Designing a nanobody against ribosomal protein bS6

A tyrosine stands out from a beta strand in the middle of this binding site, with an arginine to one side and an isoleucine to the other. It belongs to the target, small ribosomal subunit protein bS6 from a candidate division WOR-3 bacterium. The binder is a 126-residue nanobody. Every structure and binding outcome here is predicted by computation, and none is measured.

Target sequence: MTNHNKYECVIILSEKMSEEEINKINNDLKNIFQNCGANNIVLDKKEKRKFAYPIKKLEYGYYLFYKFESPAETIDKIKESIKHNENILRSYFINYGRD

Starting nanobody: QVQLVESGGGLVQPGGSLRLSCAASGSTFSRLAMGWYRQAPGKQRELVAHILDFGGTSYADSVKGRFTISRDNAKNTVYLQMNSLKPEDTAVYYCNELDVWLFDGDESRRSGGGSWGQGTQVTVSS

Structure prediction before any mutation:
Amino acid sequence: MTNHNKYECVIILSEKMSEEEINKINNDLKNIFQNCGANNIVLDKKEKRKFAYPIKKLEYGYYLFYKFESPAETIDKIKESIKHNENILRSYFINYGRD
Amino acid sequence: QVQLVESGGGLVQPGGSLRLSCAASGSTFSRLAMGWYRQAPGKQRELVAHILDFGGTSYADSVKGRFTISRDNAKNTVYLQMNSLKPEDTAVYYCNELDVWLFDGDESRRSGGGSWGQGTQVTVSS
């Protein structure tokens, strides 16, 4: 694989979401990542954490940590696909470098 | 611009431990996502661990389970606890603001790209 980077995407969701809602958004996100061109998509971990400071007056959230490999343009496509999702409080895209 | 000073490196035997520190200057430290990076001779600098501004940590596969990143916002300091060190962990270690695209529901922004410090040498050798 040439010109692919290792990325991590961290998604922060509201503590008000049920486990069923979190599972649905997890499946939706994996499909979005795949359709945008990401490979080797893994939900590395899911955890509930207290925020270091509140987001929209919420003190806790669910963190979904995804790892995948893709060309850089895949990141822009994913950003556009999720930018209007009101269930997502924060999203982070971190470049872990090339293979 | 945030200035960063790494310390705590040294020479250690395989299986040993070290704790790295990164002192940051600047009043906005608590609002920064931070990363630990390393660069071995002849290799590109790589991200090994990060800690987000809202909390939450993640690690490169090569160090997962052995390294722990943490922060103390009162001291403007980020730490890297390195256990079970291996010769392949030998590198100069740097901290910096995490190179990250962030979306907070209202705006998209990119962060990172600050100046690198001198780093701290970690050498794992028998």

Numbering is sequential along each chain and follows no antibody scheme. In the starting model, the binder's CDR3 pairs its backbone with target Ser91 and Phe93, on either side of that tyrosine, Tyr92. CDR2 lies across the sheet and sets its Phe54 against target Phe51, Tyr53, Ile55 and Arg90. Each variant carries mutations in the binder and is compared with the template, the best design so far.

Q: T57S, S58A and W101P together would impair recognition of the target. True?

A: True, predicted recognition is severely impaired, and the template stays. Binder Thr57 and Ser58 normally hydrogen bond to target Lys45 and Glu8, while binder Trp101 rests against target Lys79 and pairs its backbone with Phe93. The variant cannot be placed reliably on the target. Proline lacks the amide hydrogen used in strand pairing, so it is a plausible culprit, though its effect is not isolated.

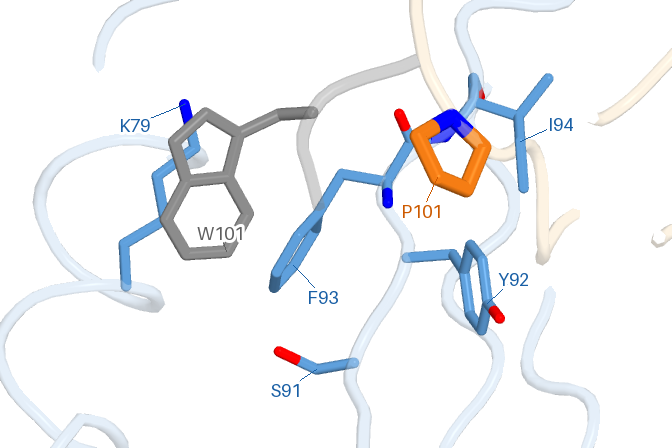
W101P laid onto the template's pose near target Lys79 and Ser91 to Ile94, with the old side chain gray, the new one orange and target residues blue. Each close-up shows one of several predicted models, with close polar atoms joined by dashes; the text goes by what most predictions agree on, which may be fewer bonds.

Q: Before L102R goes on the order sheet, does it hurt binding?

A: No, it is predicted to be essentially neutral, and it is not kept. Binder Arg102 lies against target Tyr92 as the leucine does, probably using the hydrocarbon stem of its side chain. Elsewhere, binder Asp104 gains a salt bridge to target Arg90, and binder Ser58 loses contact with target Phe65.

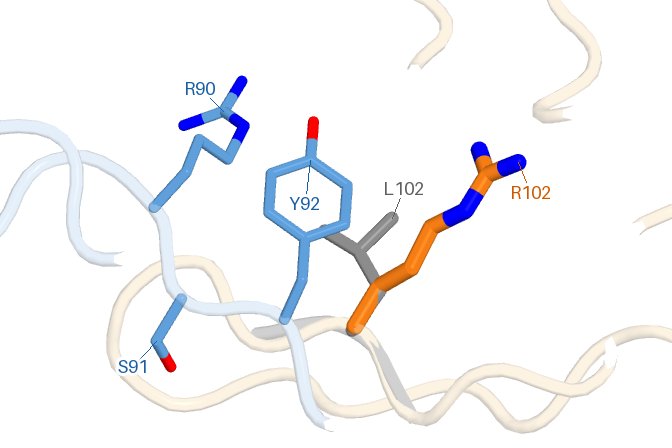
L102R beside target Arg90, Ser91 and Tyr92.

Q: Do H50I, T57F and W101T push affinity up or down?

A: Up, by prediction, and this variant becomes the template. Binder Phe57 keeps the backbone hydrogen bond to target Lys45 and adds contact with Arg49, whose flat, charged group suits an aromatic ring. Binder Thr101 gives up target Lys79 but still pairs with Phe93. Binder Ile50 only grazes target Ile94 and Tyr96, losing the histidine's hydrogen bond to the latter. Binder Asp99 now pairs its backbone with target Asn95. This longer strand pairing may explain the gain, but no single mutation can take the credit.

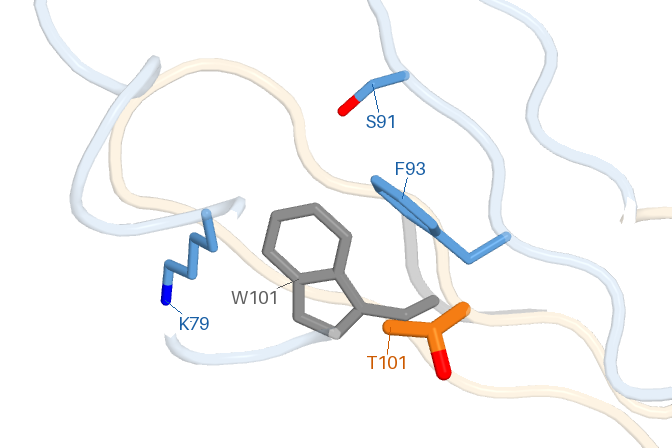
W101T beside target Lys79, Ser91 and Phe93.

Q: Were the binder to carry D104P, how would it fare relative to the template?

A: Far worse in the prediction, so Asp104 stays. The aspartate only brushes target Leu89 and Arg90, and the proline only brushes Lys83. Yet the binder shifts, parting its Phe57 from target Arg49 and its Asp99 from target Asn95. Proline probably constrains the backbone just past the paired strand in a way that unsettles distant contacts.

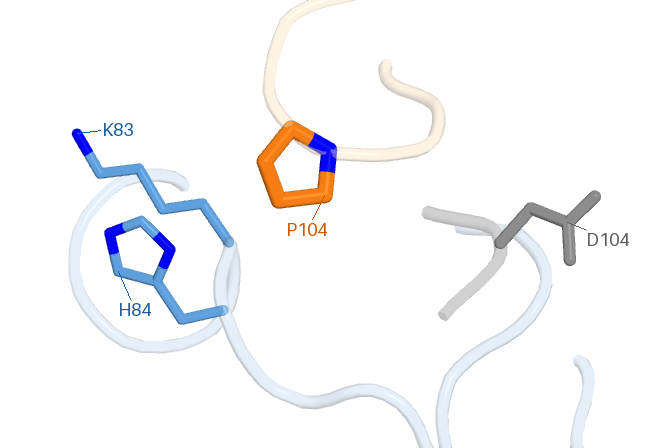
D104P near target Lys83 and His84, with the template laid onto the new pose.

Q: Do I50H, G56Y and L102P leave binding intact?

A: No, they impair predicted binding and are dropped. Binder His50 recovers its hydrogen bond to target Tyr96, and binder Tyr56 reaches target Lys45 and Phe65, where glycine only skims Tyr63. However, binder Pro102 loses the leucine's hold on target Tyr92. The pose moves, and binder Phe54 loses target Phe51 and its backbone bond to Ala52. The new contacts apparently cannot make up for those disturbed.

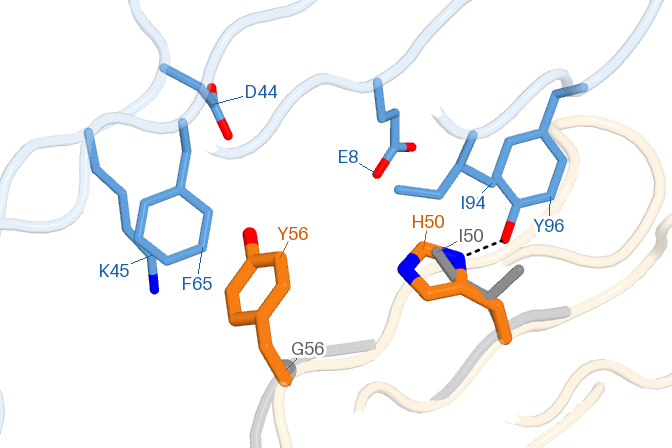
I50H and G56Y near target Lys45, Phe65, Ile94 and Tyr96, with the template laid onto the new pose.

Q: Imagine a binder that differs from the template only by A33L. How would its affinity compare?

A: Predicted affinity is higher, and Leu33 joins the template. Alanine at this CDR1 position makes no lasting contact, whereas leucine reaches target Tyr92, which binder Leu52 and Leu102 already touch. Covering more of the ring with a nonpolar side chain is the likely benefit. Binder Asp99 also gains a hydrogen bond to target Asn95.

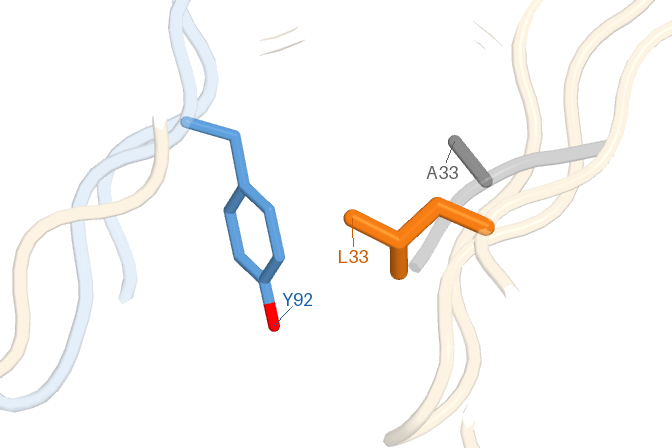
A33L beside target Tyr92.

Q: G55V would impair recognition of the target. True?

A: True, the predicted loss is large, and Gly55 stays. This CDR2 glycine hydrogen bonds through its backbone to target Tyr63, and with valine no dependable binding arrangement emerges. Glycine fits tight spaces and backbone angles that a branched residue cannot, and the loop may need that to position binder Phe54.

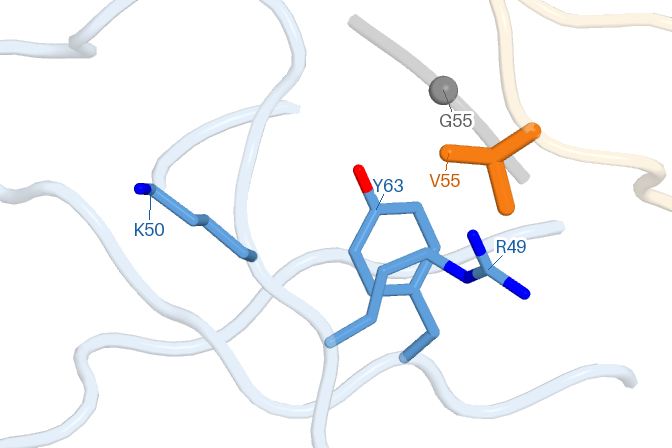
G55V laid onto the template's pose near target Arg49, Lys50 and Tyr63.

Q: Before ordering I50R, T101Y and L102H together, should we expect them to hurt binding?

A: Yes, predicted binding suffers greatly, and none is kept. Binder Arg50 turns a glancing contact with target Glu8 into a salt bridge. Binder Tyr101 keeps the strand pairing and adds a hydrogen bond to target Asp76, and binder His102 still meets target Tyr92. Against this, binder Phe57 loses its bond to target Lys45, and binder Ser58 leaves target Phe65. The arginine may crowd CDR2, but the contacts do not account for so large a drop.

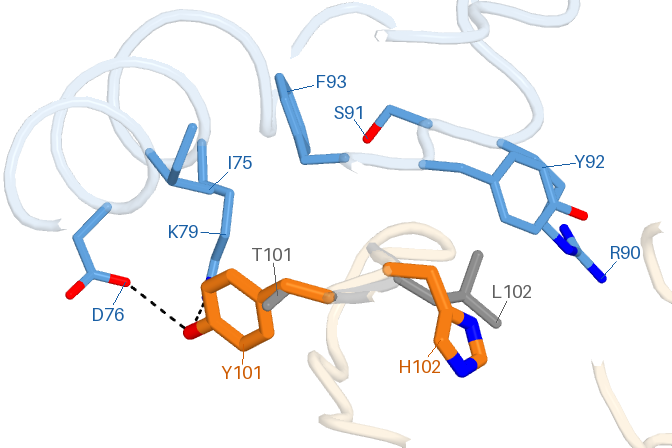
T101Y and L102H near target Ile75, Asp76, Tyr92 and Phe93.

Q: In your opinion, does F57R move affinity up or down?

A: Sharply down, according to the model, so Phe57 stays. The backbone bond to target Lys45 survives, but a positive charge replaces the ring beside target Arg49. Repulsion is the likely reason the binder shifts, with its Leu98 leaving target Ile94 and its Asp99 loosening from target Asn95.

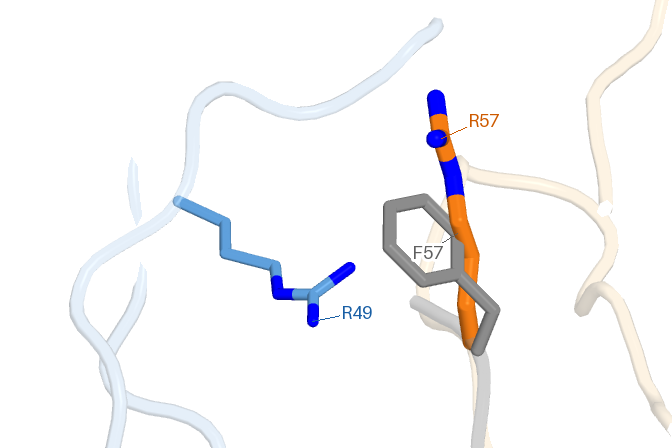
F57R beside target Arg49.

Q: With F103Y, how would the binder fare relative to the template?

A: It is predicted to be on par, and the template is unchanged. Binder Tyr103 keeps the backbone pairing with target Ser91 and the contact with Lys79, but loses the phenylalanine's contacts with target Ile75 and Phe93. Either ring seems adequate here.

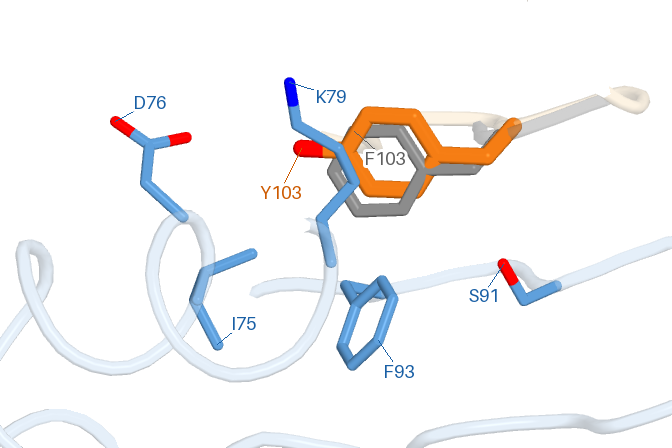
F103Y among target Ile75, Asp76, Lys79, Ser91 and Phe93.

Q: Does the combination of L52M, F57W and L102E leave binding intact?

A: No, modelled binding is badly impaired, and the variant is set aside. Binder Met52 touches target Val10 and Tyr92 as leucine does, and binder Glu102 keeps target Tyr92 while adding a salt bridge to Arg90. Binder Trp57, however, loses the bond to target Lys45 and hardly reaches Arg49. Its larger ring may fit poorly, although the other mutations could share the blame.

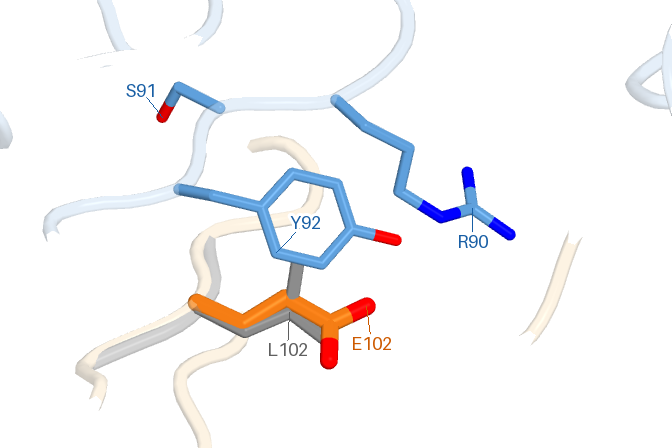
L102E beside target Arg90, Ser91 and Tyr92.

Q: Suppose G113P is the only difference from the template. How would affinity compare?

A: Computed affinity is higher, and Pro113 is carried forward. Neither residue makes a persistent target contact from this part of CDR3, so direct contacts do not explain the gain. Elsewhere, binder Ser30 gains a hydrogen bond to target Tyr53, and binder Val100 leaves target Phe93. Proline may stiffen a glycine-rich stretch and so lower the cost of ordering the loop.

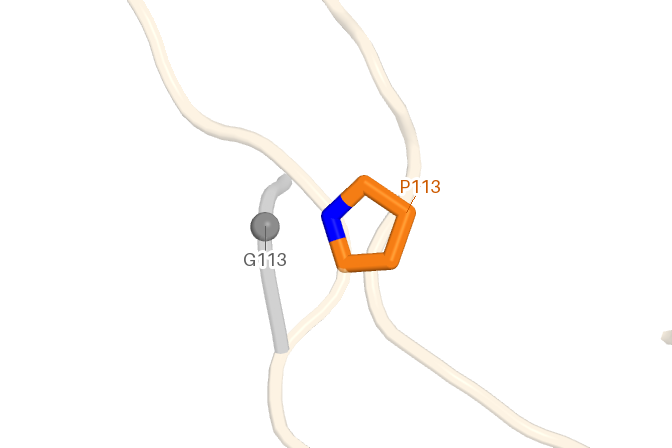
G113P, with no target residue near enough to draw.

Q: Y59F would impair recognition of the target. True?

A: Not true; predicted recognition stays steady, and the template keeps Tyr59. This CDR2 position bonds to target Lys67 through its backbone, which phenylalanine does too, so the hydroxyl appears dispensable. The salt bridge from binder Asp104 to target Arg90 disappears at no evident cost.

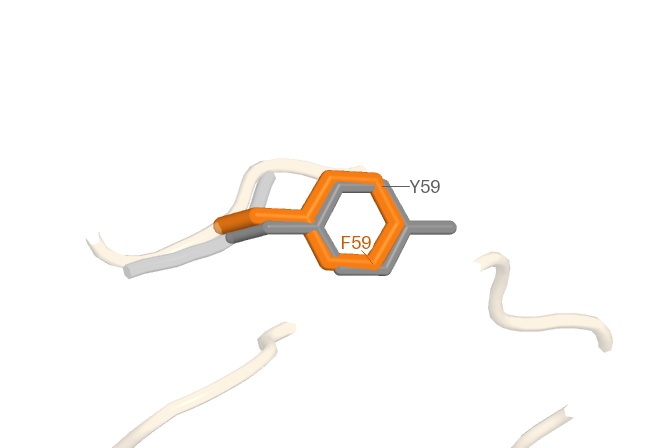
Y59F, with no target residue near enough to draw.

Q: Before G55S, D99Y and L102S go on the order sheet, do they hurt binding?

A: Yes, predicted binding suffers heavily, and they are dropped. Binder Ser55 loses the glycine's bond to target Tyr63, and neighboring Phe54 loses target Ala52 and Ile55. Binder Tyr99 keeps only the backbone pairing with target Asn95, and binder Ser102 keeps target Tyr92 but not Arg90. The disturbance in CDR2 agrees with G55V, though the causes cannot be separated here.

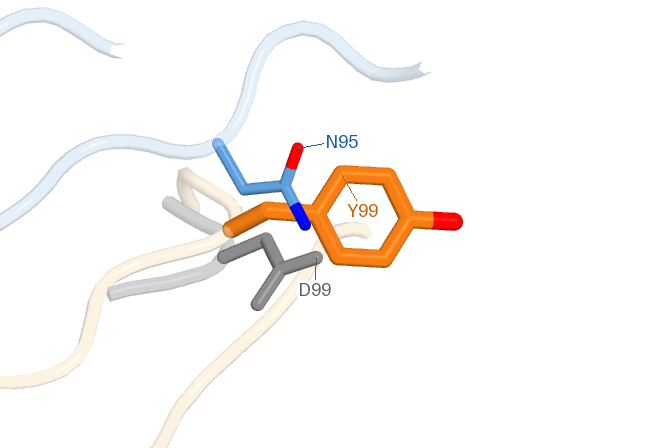
D99Y beside target Asn95.

Q: Which way do F57T, D99E and L102I push affinity?

A: Neither way, the prediction suggests, so the template stands. Binder Glu99 reproduces the aspartate's contacts with target Asn95, and binder Ile102 holds target Tyr92 while releasing Arg90. Binder Thr57 loses target Arg49 but keeps the backbone bond to Lys45, which suggests that a ring is not essential there.

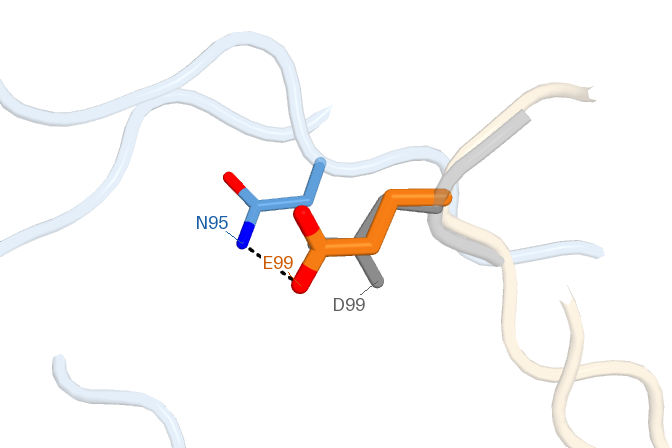
D99E beside target Asn95.

Q: Were the template, now with Pro113, to carry F103Y, how would it fare?

A: Predicted binding is again comparable, and Phe103 stays. Binder Tyr103 keeps target Lys79, Ser91 and Phe93 and trades Ile75 for a hydrogen bond to Asp76, while binder Asp104 loses its salt bridge to target Arg90. The new bond may do little more than replace bonds to water.

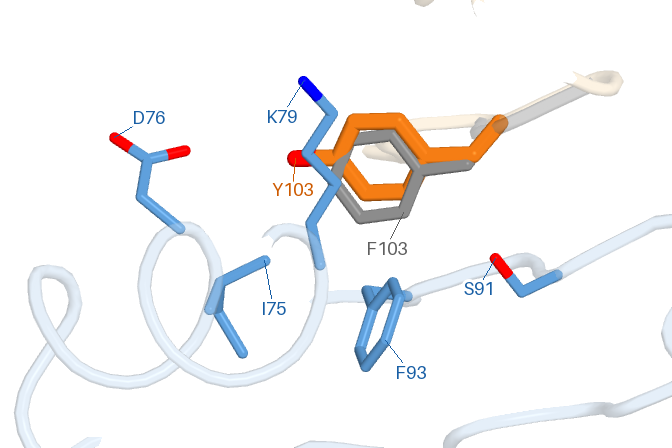
F103Y near target Ile75, Asp76, Lys79, Ser91 and Phe93.

The best design carries A33L, H50I, T57F, W101T and G113P. It is predicted to bind far better than the starting nanobody, and its interface is modelled with confidence.

Final sequence: QVQLVESGGGLVQPGGSLRLSCAASGSTFSRLLMGWYRQAPGKQRELVAIILDFGGFSYADSVKGRFTISRDNAKNTVYLQMNSLKPEDTAVYYCNELDVTLFDGDESRRSGPGSWGQGTQVTVSS

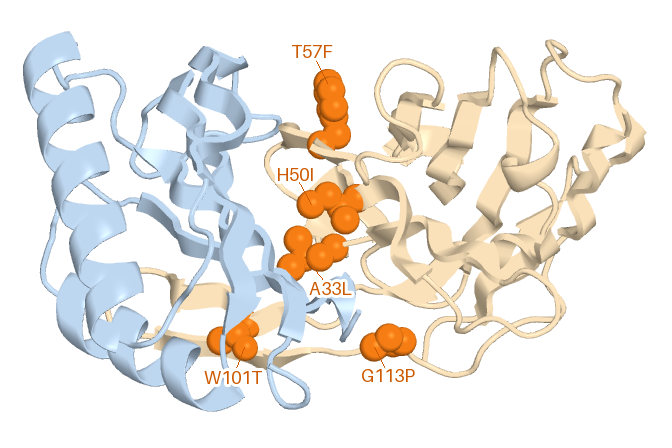
The final complex, with the target pale blue, the binder pale orange and side chains that differ from the start as orange spheres.

The predictions favor a binder whose positions 99, 101 and 103 pair their backbones with target Asn95, Phe93 and Ser91. Aspartate or glutamate serves at 99, threonine at 101, and phenylalanine or tyrosine at 103. Around target Tyr92 they favor leucines at binder positions 33, 52 and 102, although 102 also accepts arginine and, in combination, isoleucine. Nonpolar binder residues at 50, 98 and 100 cover target Ile94.

In CDR2, the favored arrangement has Phe54 against the target loop from Phe51 to Ile55, glycine at 55, and phenylalanine or threonine at 57 with its backbone bonded to target Lys45. The predictions argue against replacing binder Gly55 or putting a positive charge beside target Arg49. Proline is favored at binder position 113, away from the interface, but disfavored at 104 and suspect at 101 and 102. They also give no reason to add a salt bridge to target Glu8 or Arg90 in a variant that loses existing backbone bonds.